Fitting a minibinder to a SpoU-type methyltransferase

How can a small helical protein cover a surface that mixes oily and aromatic side chains with histidines, hydroxyl groups and charge? Burying hydrocarbon is favorable, but burying a polar group without a partner is costly. That is the problem posed by this site on a tRNA/rRNA methyltransferase SpoU type domain-containing protein. All structures and binding effects here, however plausible, are computed rather than measured.

Target: MSIECYVVVHNIAKRHNVGTLARSATAFGVSELILVGRRDFNAFGSHGSTSHLRFRHFHSLSDARQFLKEKDCDICGVEITDTAMPVNQHPFNKSTAFLLGNEGTGLSAKECEICDFFVYIPQYGFGTASLNVTVAASIVLHHFGGNFLANHQSIW

Starting binder, a 63-residue design with two helices: MSAREMNPAAFRRWYQAQTRRIRRQLRALEGDDGDDAEGFREILRVLLRYYRAMYEQYLREHQ

Here is the predicted structure of the unmutated complex.
Amino acid sequence: MSIECYVVVHNIAKRHNVGTLARSATAFGVSELILVGRRDFNAFGSHGSTSHLRFRHFHSLSDARQFLKEKDCDICGVEITDTAMPVNQHPFNKSTAFLLGNEGTGLSAKECEICDFFVYIPQYGFGTASLNVTVAASIVLHHFGGNFLANHQSIW
Amino acid sequence: MSAREMNPAAFRRWYQAQTRRIRRQLRALEGDDGDDAEGFREILRVLLRYYRAMYEQYLREHQ
């Protein structure tokens, strides 16, 4: 069974970062970009630079969770919580969908309810401002991909 | 010990591997003038700064 990676975008009504997020998702091997909420993202699916990336839309977090659990996929919330682990230390070992919180408000209670676990992006004196969603997504995706490449090579 | 709790030499090699991958992606974007490429180029530069800050913190903690 191949390991798949997904990114979940919830309630992003404005599309400032969707093109850049899609480019990052493609570059880091994301199987599908999952869009949740009221809006039509189909226009972004016709963008030529994202021919490998699939877009999938659900009206609710519950439907998205059902879809992901049917694929035996964990849902990882990216947010500082009591149980969150640093993303650079998390032992990703199966298909994972990343749910990114709002830049200013983080993950809502409803968003947290569908997550199986949480990671956070450690602060290293790099910058104290909240990371925008696309940057946060790119960091976690780069760790996820690097983690599996290292594991596969260590298995030889 | 997890793969994340590496000795200094292993951590340096891991860090170098991450930054080498990112620099390769930056080189692959040379000449691409699209708006999405500019946004992605900026993200790759942020990733380089992120990994460098992580490595510098690791060195401070393991001196």
């Amino acid at each position: 069974m191949s390991i798949e990676c997904y990114v979940v975008v919830h309630n992003i009504a404005k599309r400032h970062n969707v093109g850049t997020l899609a480019r990052s998702a493609t570059a880091f091997g994301v199987s599908e970009l999952i869009l949740v909420g009221r809006r039509d993202f189909n226009a972004f699916g016709s963008h030529g630079s994202t021919s490998h990336l699939r877009f999938r839309h659900f009206h609710s977090l519950s439907d998205a969770r059902q879809f992901l659990k049917e694929k035996d996929c964990d849902i990882c919330g990216v947010e500082i919580t009591d149980t969150a682990m640093p993303v650079n230390q998390h032992p990703f070992n199966k298909s994972t969908a990343f749910l990114l919180g709002n830049e200013g408000t983080g993950l809502s209670a409803k968003e947290c309810e569908i997550c199986d676990f949480f990671v956070y992006i450690p602060q290293y004196g790099f910058g104290t401002a909240s990371l925008n969603v696309t940057v946060a997504a790119s960091i976690v995706l780069h760790h996820f991909g690097g983690n599996f490449l290292a594991n596969h090579q260590s298995i030889w | 010990m997890s793969a994340r709790e590496m000795n200094p030499a292993a951590f340096r090699r891991w860090y170098q591997a991450q930054t080498r991958r990112i620099r390769r992606q930056l080189r692959a974007l040379e000449g691409d003038d699209g708006d999405d490429a500019e946004g992605f180029r900026e993200i790759l530069r942020v990733l380089l700064r992120y990994y460098r800050a992580m490595y510098e913190q690791y060195l401070r903690e393991h001196q």

Each design edits the incumbent, the best binder so far. Edited residues belong to the binder, and the partners they touch belong to the target.

1. Asp36 hydrogen-bonds to target His47, and Met54 packs against Asn88 and Tyr124. Is Asp36Glu + Met54Lys predicted to gain or lose affinity? It loses a great deal, and no reliable binding pose emerges. A charge beside Tyr124 may be costly, but the longer acid could also be responsible.

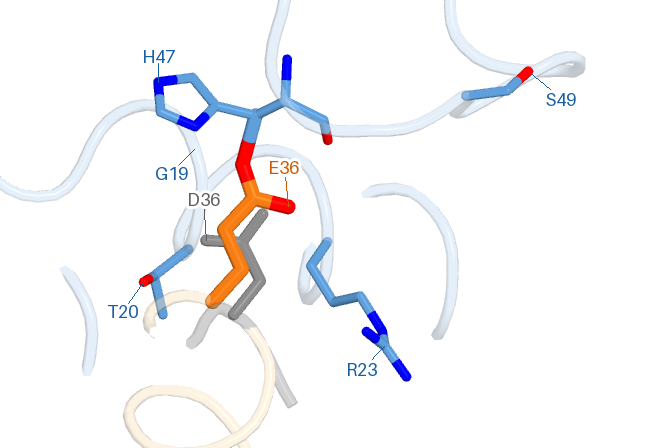
Asp36Glu near target Thr20, Arg23 and His47, with the old side chain gray, the new one orange and target residues blue. The close-ups each come from a single predicted structure, whose polar contacts are dashed; the discussion ignores those that don't recur across predictions.

2. Phe40, on the second helix, rests against target Arg23, Ser24, Ala27 and Phe28. Does Phe40Met raise predicted binding? It doesn't; it lowers it. Methionine reaches only Ser24 and Phe28, suggesting that a slender, flexible chain covers this patch less well than a ring.

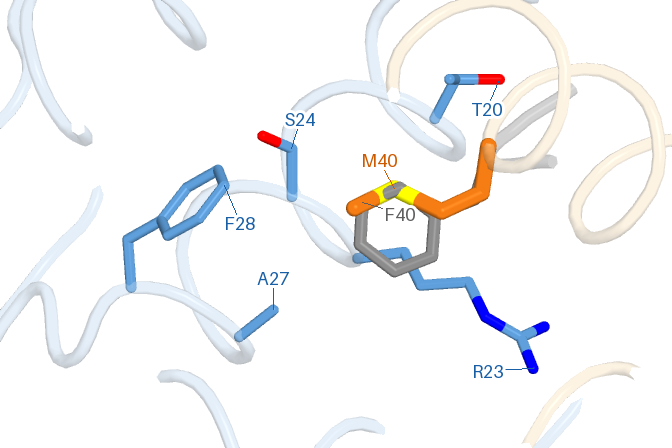
Phe40Met beside target Arg23, Ser24, Ala27 and Phe28.

3. Phe40 covers that same patch, while Ala53 touches target Tyr124 and Phe126. Does Phe40Leu + Ala53Glu do anything to predicted binding? Not really, and the incumbent stays. Leucine keeps the ring's partners and binder Leu44 picks up Phe28, while Glu53 touches only Tyr124. A branched hydrocarbon seems adequate at 40, although the edits could offset each other.

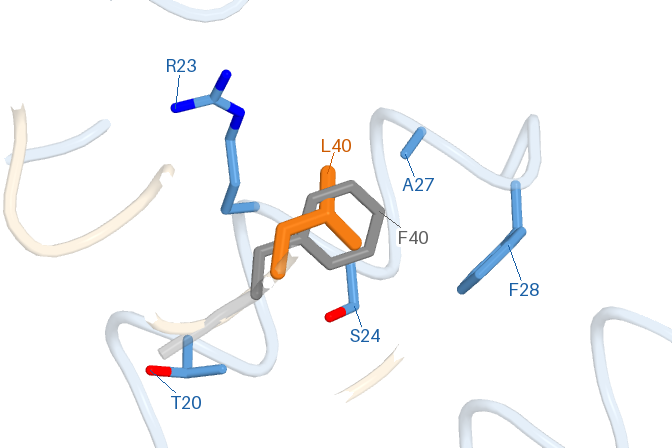
Phe40Leu beside target Arg23, Ser24, Ala27 and Phe28.

4. Ile43 packs against target Thr134. Is Ile43Lys predicted to strengthen or weaken binding? To weaken it sharply, leaving the binder without a credible placement. Lysine probably brings a charge into a space too enclosed for water to stabilize it.

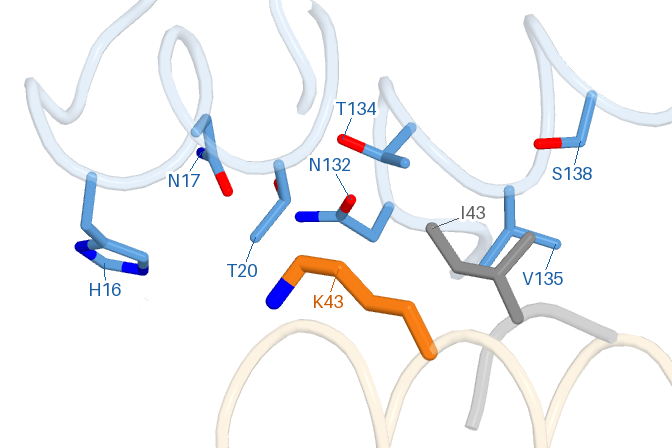
Ile43Lys near target Thr20, Thr134 and Val135.

5. Tyr50 lies against target Ile121, Tyr124, Ile139 and His143, also hydrogen-bonding to that histidine. Does Tyr50Gln raise, lower or preserve modelled binding? It lowers it greatly, and the pose becomes uncertain. Glutamine can form hydrogen bonds, but presumably cannot replace the ring's broad nonpolar face.

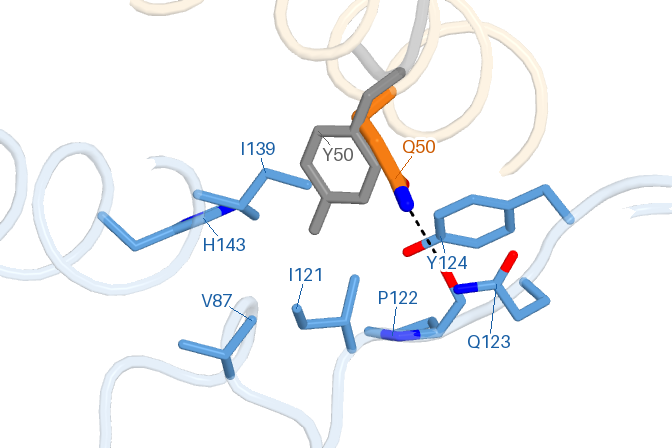
Tyr50Gln among target Ile121, Tyr124, Ile139 and His143.

6. Arg4, in a loop, touches target Gln89, and Phe40 sits on the patch around Ala27. Is Arg4Lys + Phe40Trp expected to outperform the incumbent? No, it falls far short, with no dependable pose. Tryptophan may be too bulky here, though its effect cannot be separated from the loop edit.

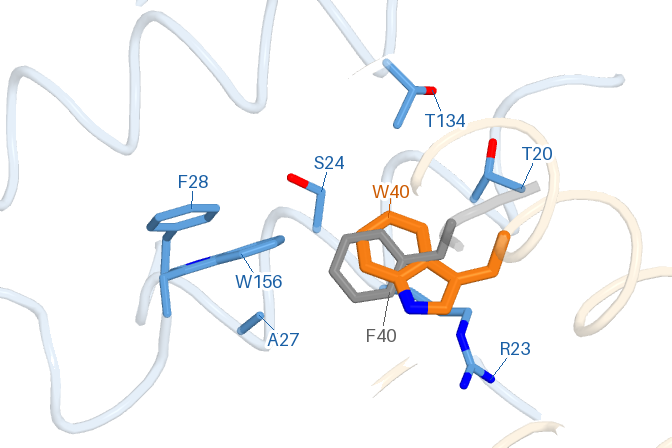
Phe40Trp near target Arg23, Ser24, Ala27 and Phe28.

7. Leu29 grazes target Arg23, Asp36 bonds to His47, and Tyr51 bonds to His142 while packing on it and His143. Does Leu29Ile + Asp36Pro + Tyr51Trp gain or lose predicted affinity? It loses heavily, and no trustworthy complex forms. Proline could disturb the second helix, or tryptophan could crowd the histidines.

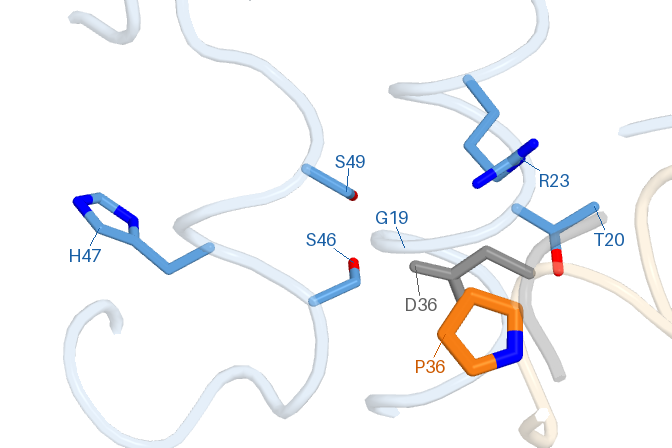
Asp36Pro near target Gly19, Thr20, Arg23 and His47.

8. Gln25, on the first helix, only brushes target Ala27 and Phe28. Does Gln25Asn raise computed binding? It does, and this design becomes the incumbent. Asparagine is just as peripheral, so its own contacts don't explain the gain. Small adjustments elsewhere may: binder Arg21 bonds to the His142 backbone and Leu47 reaches Ser138, although Ala53 leaves Tyr124.

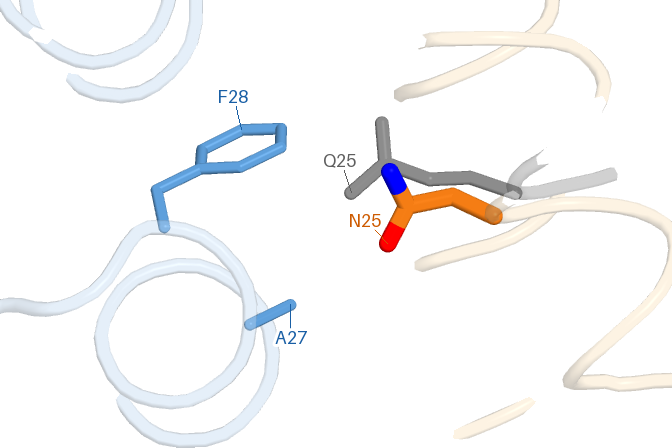
Gln25Asn beside target Ala27 and Phe28.

9. Glu30, also on the first helix, has no lasting contact with the target. Does Glu30Phe affect predicted binding at all? Yes, it weakens it severely, and no convincing pose remains. The contacts offer no explanation; perhaps the edit disturbs the binder's own fold.

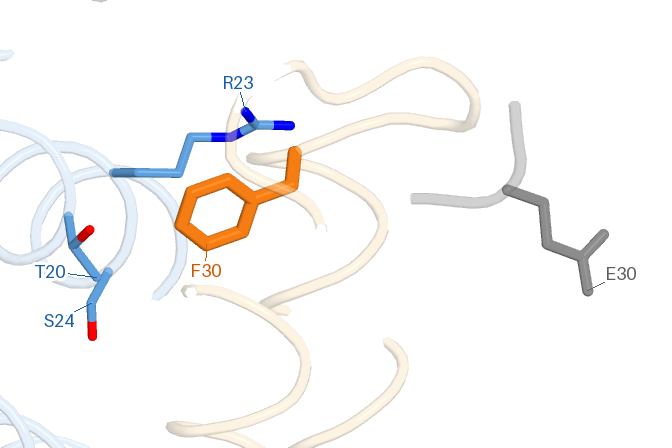
Glu30Phe overlaid on the incumbent's pose, with target Thr20, Arg23 and Ser24.

10. Leu47 packs on target Phe28, Ser138, Ile139 and His142, Tyr51 bonds to His142, and Gln57 touches Tyr124. Is Leu47Met + Tyr51Asn + Gln57Val predicted to strengthen or weaken binding? To weaken it greatly. Met47 and Val57 keep their partners, but Asn51 scarcely reaches His142 and binder Tyr50 loses His143. Although binder Gln18 and Arg21 gain bonds to His142, they may not compensate for the missing ring, the likeliest cause.

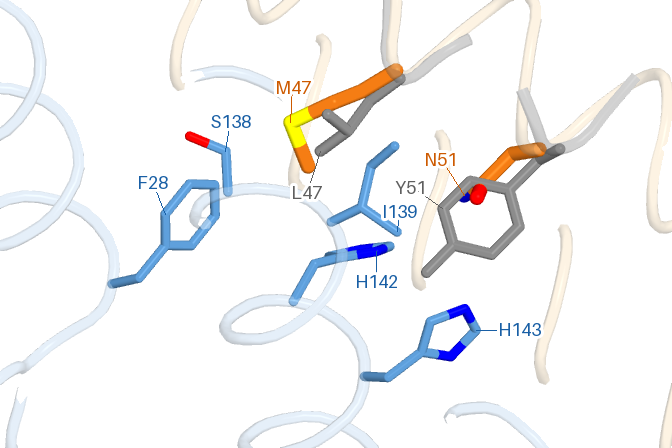
Leu47Met + Tyr51Asn near target Phe28, Ile139, His142 and His143.

11. Leu29 lightly touches target Arg23, and Gly39 barely meets Thr20. Does Leu29Ala + Gly39Glu raise, lower or preserve predicted binding? It raises it, and both edits carry forward. Ala29 makes no steady contact, while Glu39 packs against Thr20 and hydrogen-bonds to it. The binder's Asp35 backbone also bonds to Arg23, though Phe40 loses Phe28. Glutamate plausibly adds reach and steadies the helix, but neither edit is tested alone.

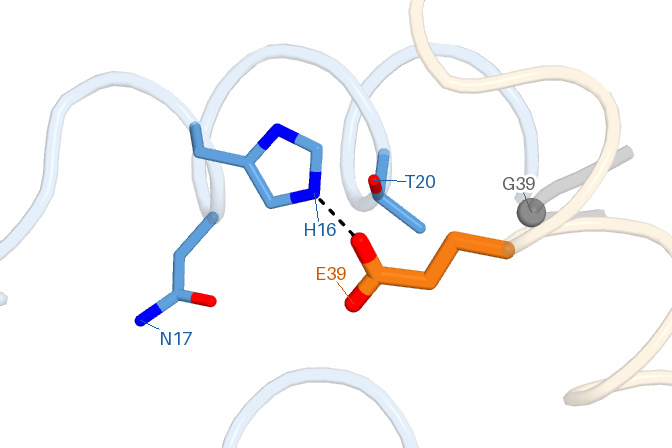
Gly39Glu beside target His16, Asn17 and Thr20.

12. Glu39 now bonds to target Thr20, Ile43 rests on Thr134, and Ala53 has been seen against Tyr124. Is Glu39Asp + Ile43Arg + Ala53Phe expected to outperform the incumbent? No, it does far worse, and its placement is unreliable. Arginine echoes the earlier lysine at 43, although a shortened acid or an added ring may contribute.

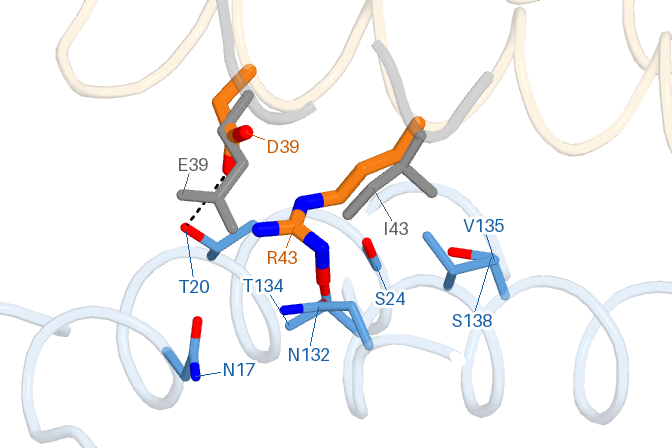
Ile43Arg + Glu39Asp near target Asn17, Thr20 and Thr134.

13. Leu26 has no steady partner, Asp36 now packs on target Gly19 and Thr20 and bonds to the latter, and Met54 touches Asn88 and Tyr124. Does Leu26His + Asp36Leu + Met54Leu gain or lose predicted affinity? It gains, giving a new incumbent. His26 stays clear of the target, and both leucines keep the old packing, without the hydrogen bond at 36. Binder Phe40 regains Phe28 and Arg21 bonds to the Gly146 backbone, while Tyr50 loses Tyr124. Leucine may help by favoring a helix and being easier to bury than aspartate, but the credit cannot be divided.

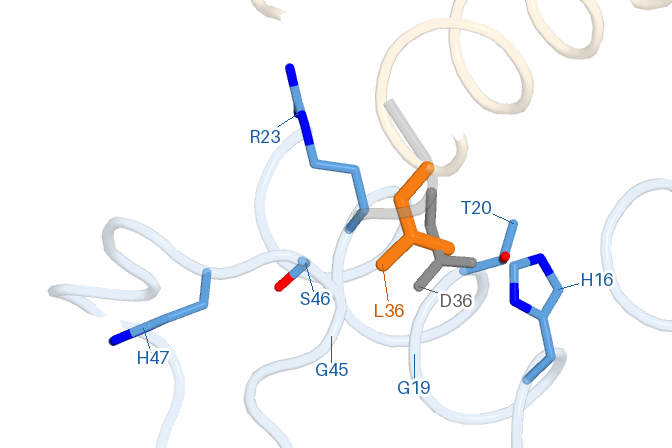
Asp36Leu beside target Gly19, Thr20 and Arg23.

14. Ile43 touches target Thr134, and Leu47 nestles against Phe28, Ile139 and His142. Does Ile43Val + Leu47Lys raise modelled binding? It doesn't; binding drops steeply, with no well-defined pose. A charge among these largely nonpolar neighbors is the likelier problem, though valine might also leave a gap.

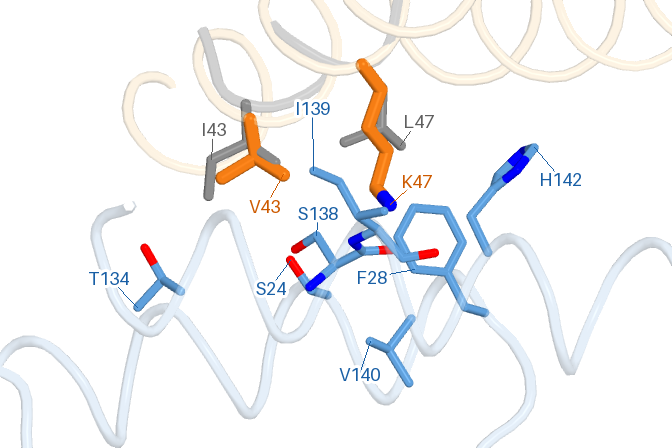
Leu47Lys + Ile43Val overlaid on the incumbent's pose, with target Phe28, Thr134, Ile139 and His142.

15. Leu36 covers target Gly19 and Thr20, and Leu47 meets Phe28, Ile139 and His142. Does Leu36Thr + Leu47Met do anything to predicted binding? Not really, so neither edit is kept. Both residues retain their partners, and methionine adds Ser138. Its apparent fit here points again toward Tyr51Asn in design 10.

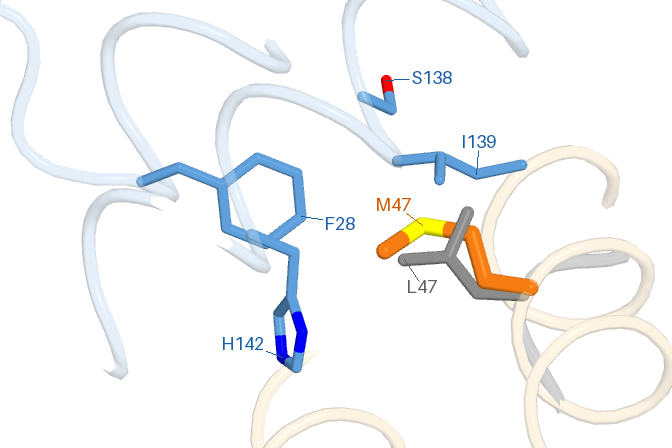
Leu47Met among target Phe28, Ser138, Ile139 and His142.

16. Asn25 skims target Ala27 and Phe28. Is Asn25Arg predicted to strengthen or weaken binding? Neither, and asparagine stays. Arginine bonds to the backbones of Ala27 and Ile155 and packs on Phe28 and Trp156. The cost of immobilizing a long, well-hydrated side chain may cancel what those contacts offer.

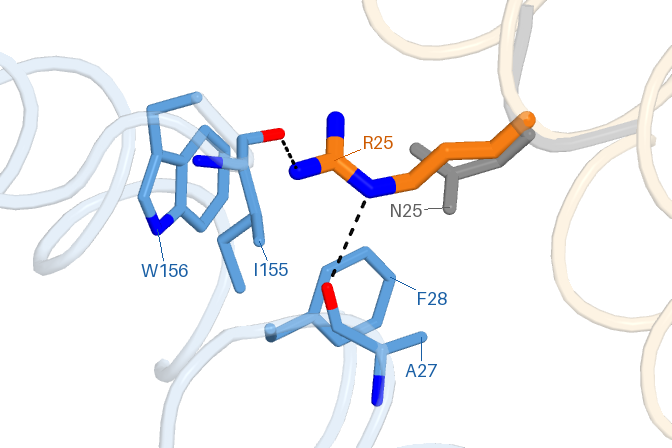
Asn25Arg near target Ala27, Phe28, Ile155 and Trp156.

17. Arg4 grazes target Asn88 and His90, Phe40 covers Arg23, Ser24, Ala27 and Phe28, and Gln57 touches Tyr124. Does Arg4Tyr + Phe40Lys + Gln57Ala raise, lower or preserve predicted binding? It lowers it greatly. The binder shifts, leaving Lys40 just brushing Ala27 and pulling its Trp14 away from His90 and Asn147. Tyr4 remains marginal and Ala57 keeps Tyr124, so lost nonpolar packing at 40 is the leading suspect.

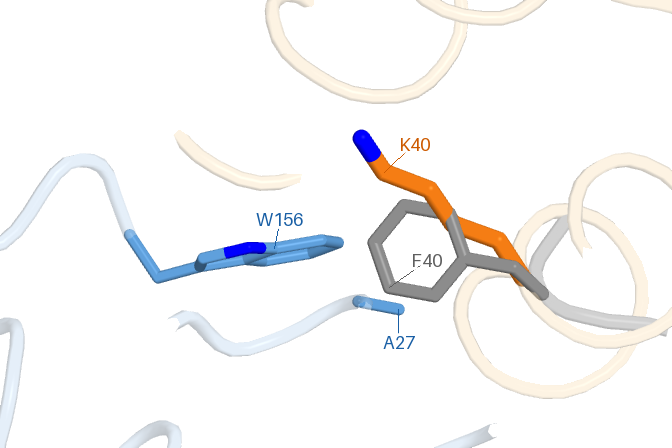
Phe40Lys, with the two binders superposed, near target Ala27 and Trp156.

The best design is number 13, carrying Gln25Asn + Leu26His + Leu29Ala + Asp36Leu + Gly39Glu + Met54Leu. It has a confidently modelled interface and is predicted to bind far better than the start.

Its sequence: MSAREMNPAAFRRWYQAQTRRIRRNHRAAEGDDGDLAEEFREILRVLLRYYRALYEQYLREHQ

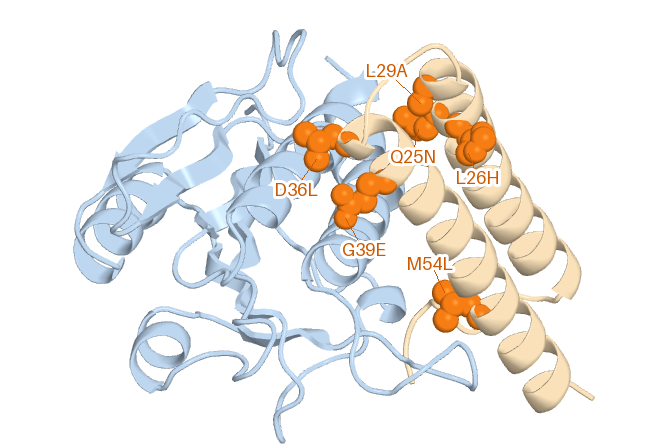
The final complex, with the target pale blue, the binder pale orange and side chains that differ from the start as orange spheres.

What does this target want? The predictions favor a second helix with a nonpolar core: phenylalanine or perhaps leucine at 40 against the target's Ala27 patch, isoleucine at 43 against Thr134, and leucine or methionine at 47 against Phe28, Ile139 and His142. They favor tyrosines at 50 and 51, which combine ring packing with hydrogen bonds to target His143 and His142.

Around that core, the preferred combination has leucines at 36 and 54 and a glutamate at 39 reaching target His16 and Thr20, though these arrive alongside other edits. Binder Asp32 forms a salt bridge with target Arg23, while Trp14, Gln18, Arg21 and Ile22 on the first helix cover the stretch from target His142 to Asn147. Asparagine is preferred to glutamine at 25.

The predictions argue against positive charge at 43, and probably at 40 and 47, against methionine or probably tryptophan at 40, and against trading the tyrosines at 50 and 51 for amides. They also disfavor phenylalanine at 30, a reminder that a position need not touch the target to matter.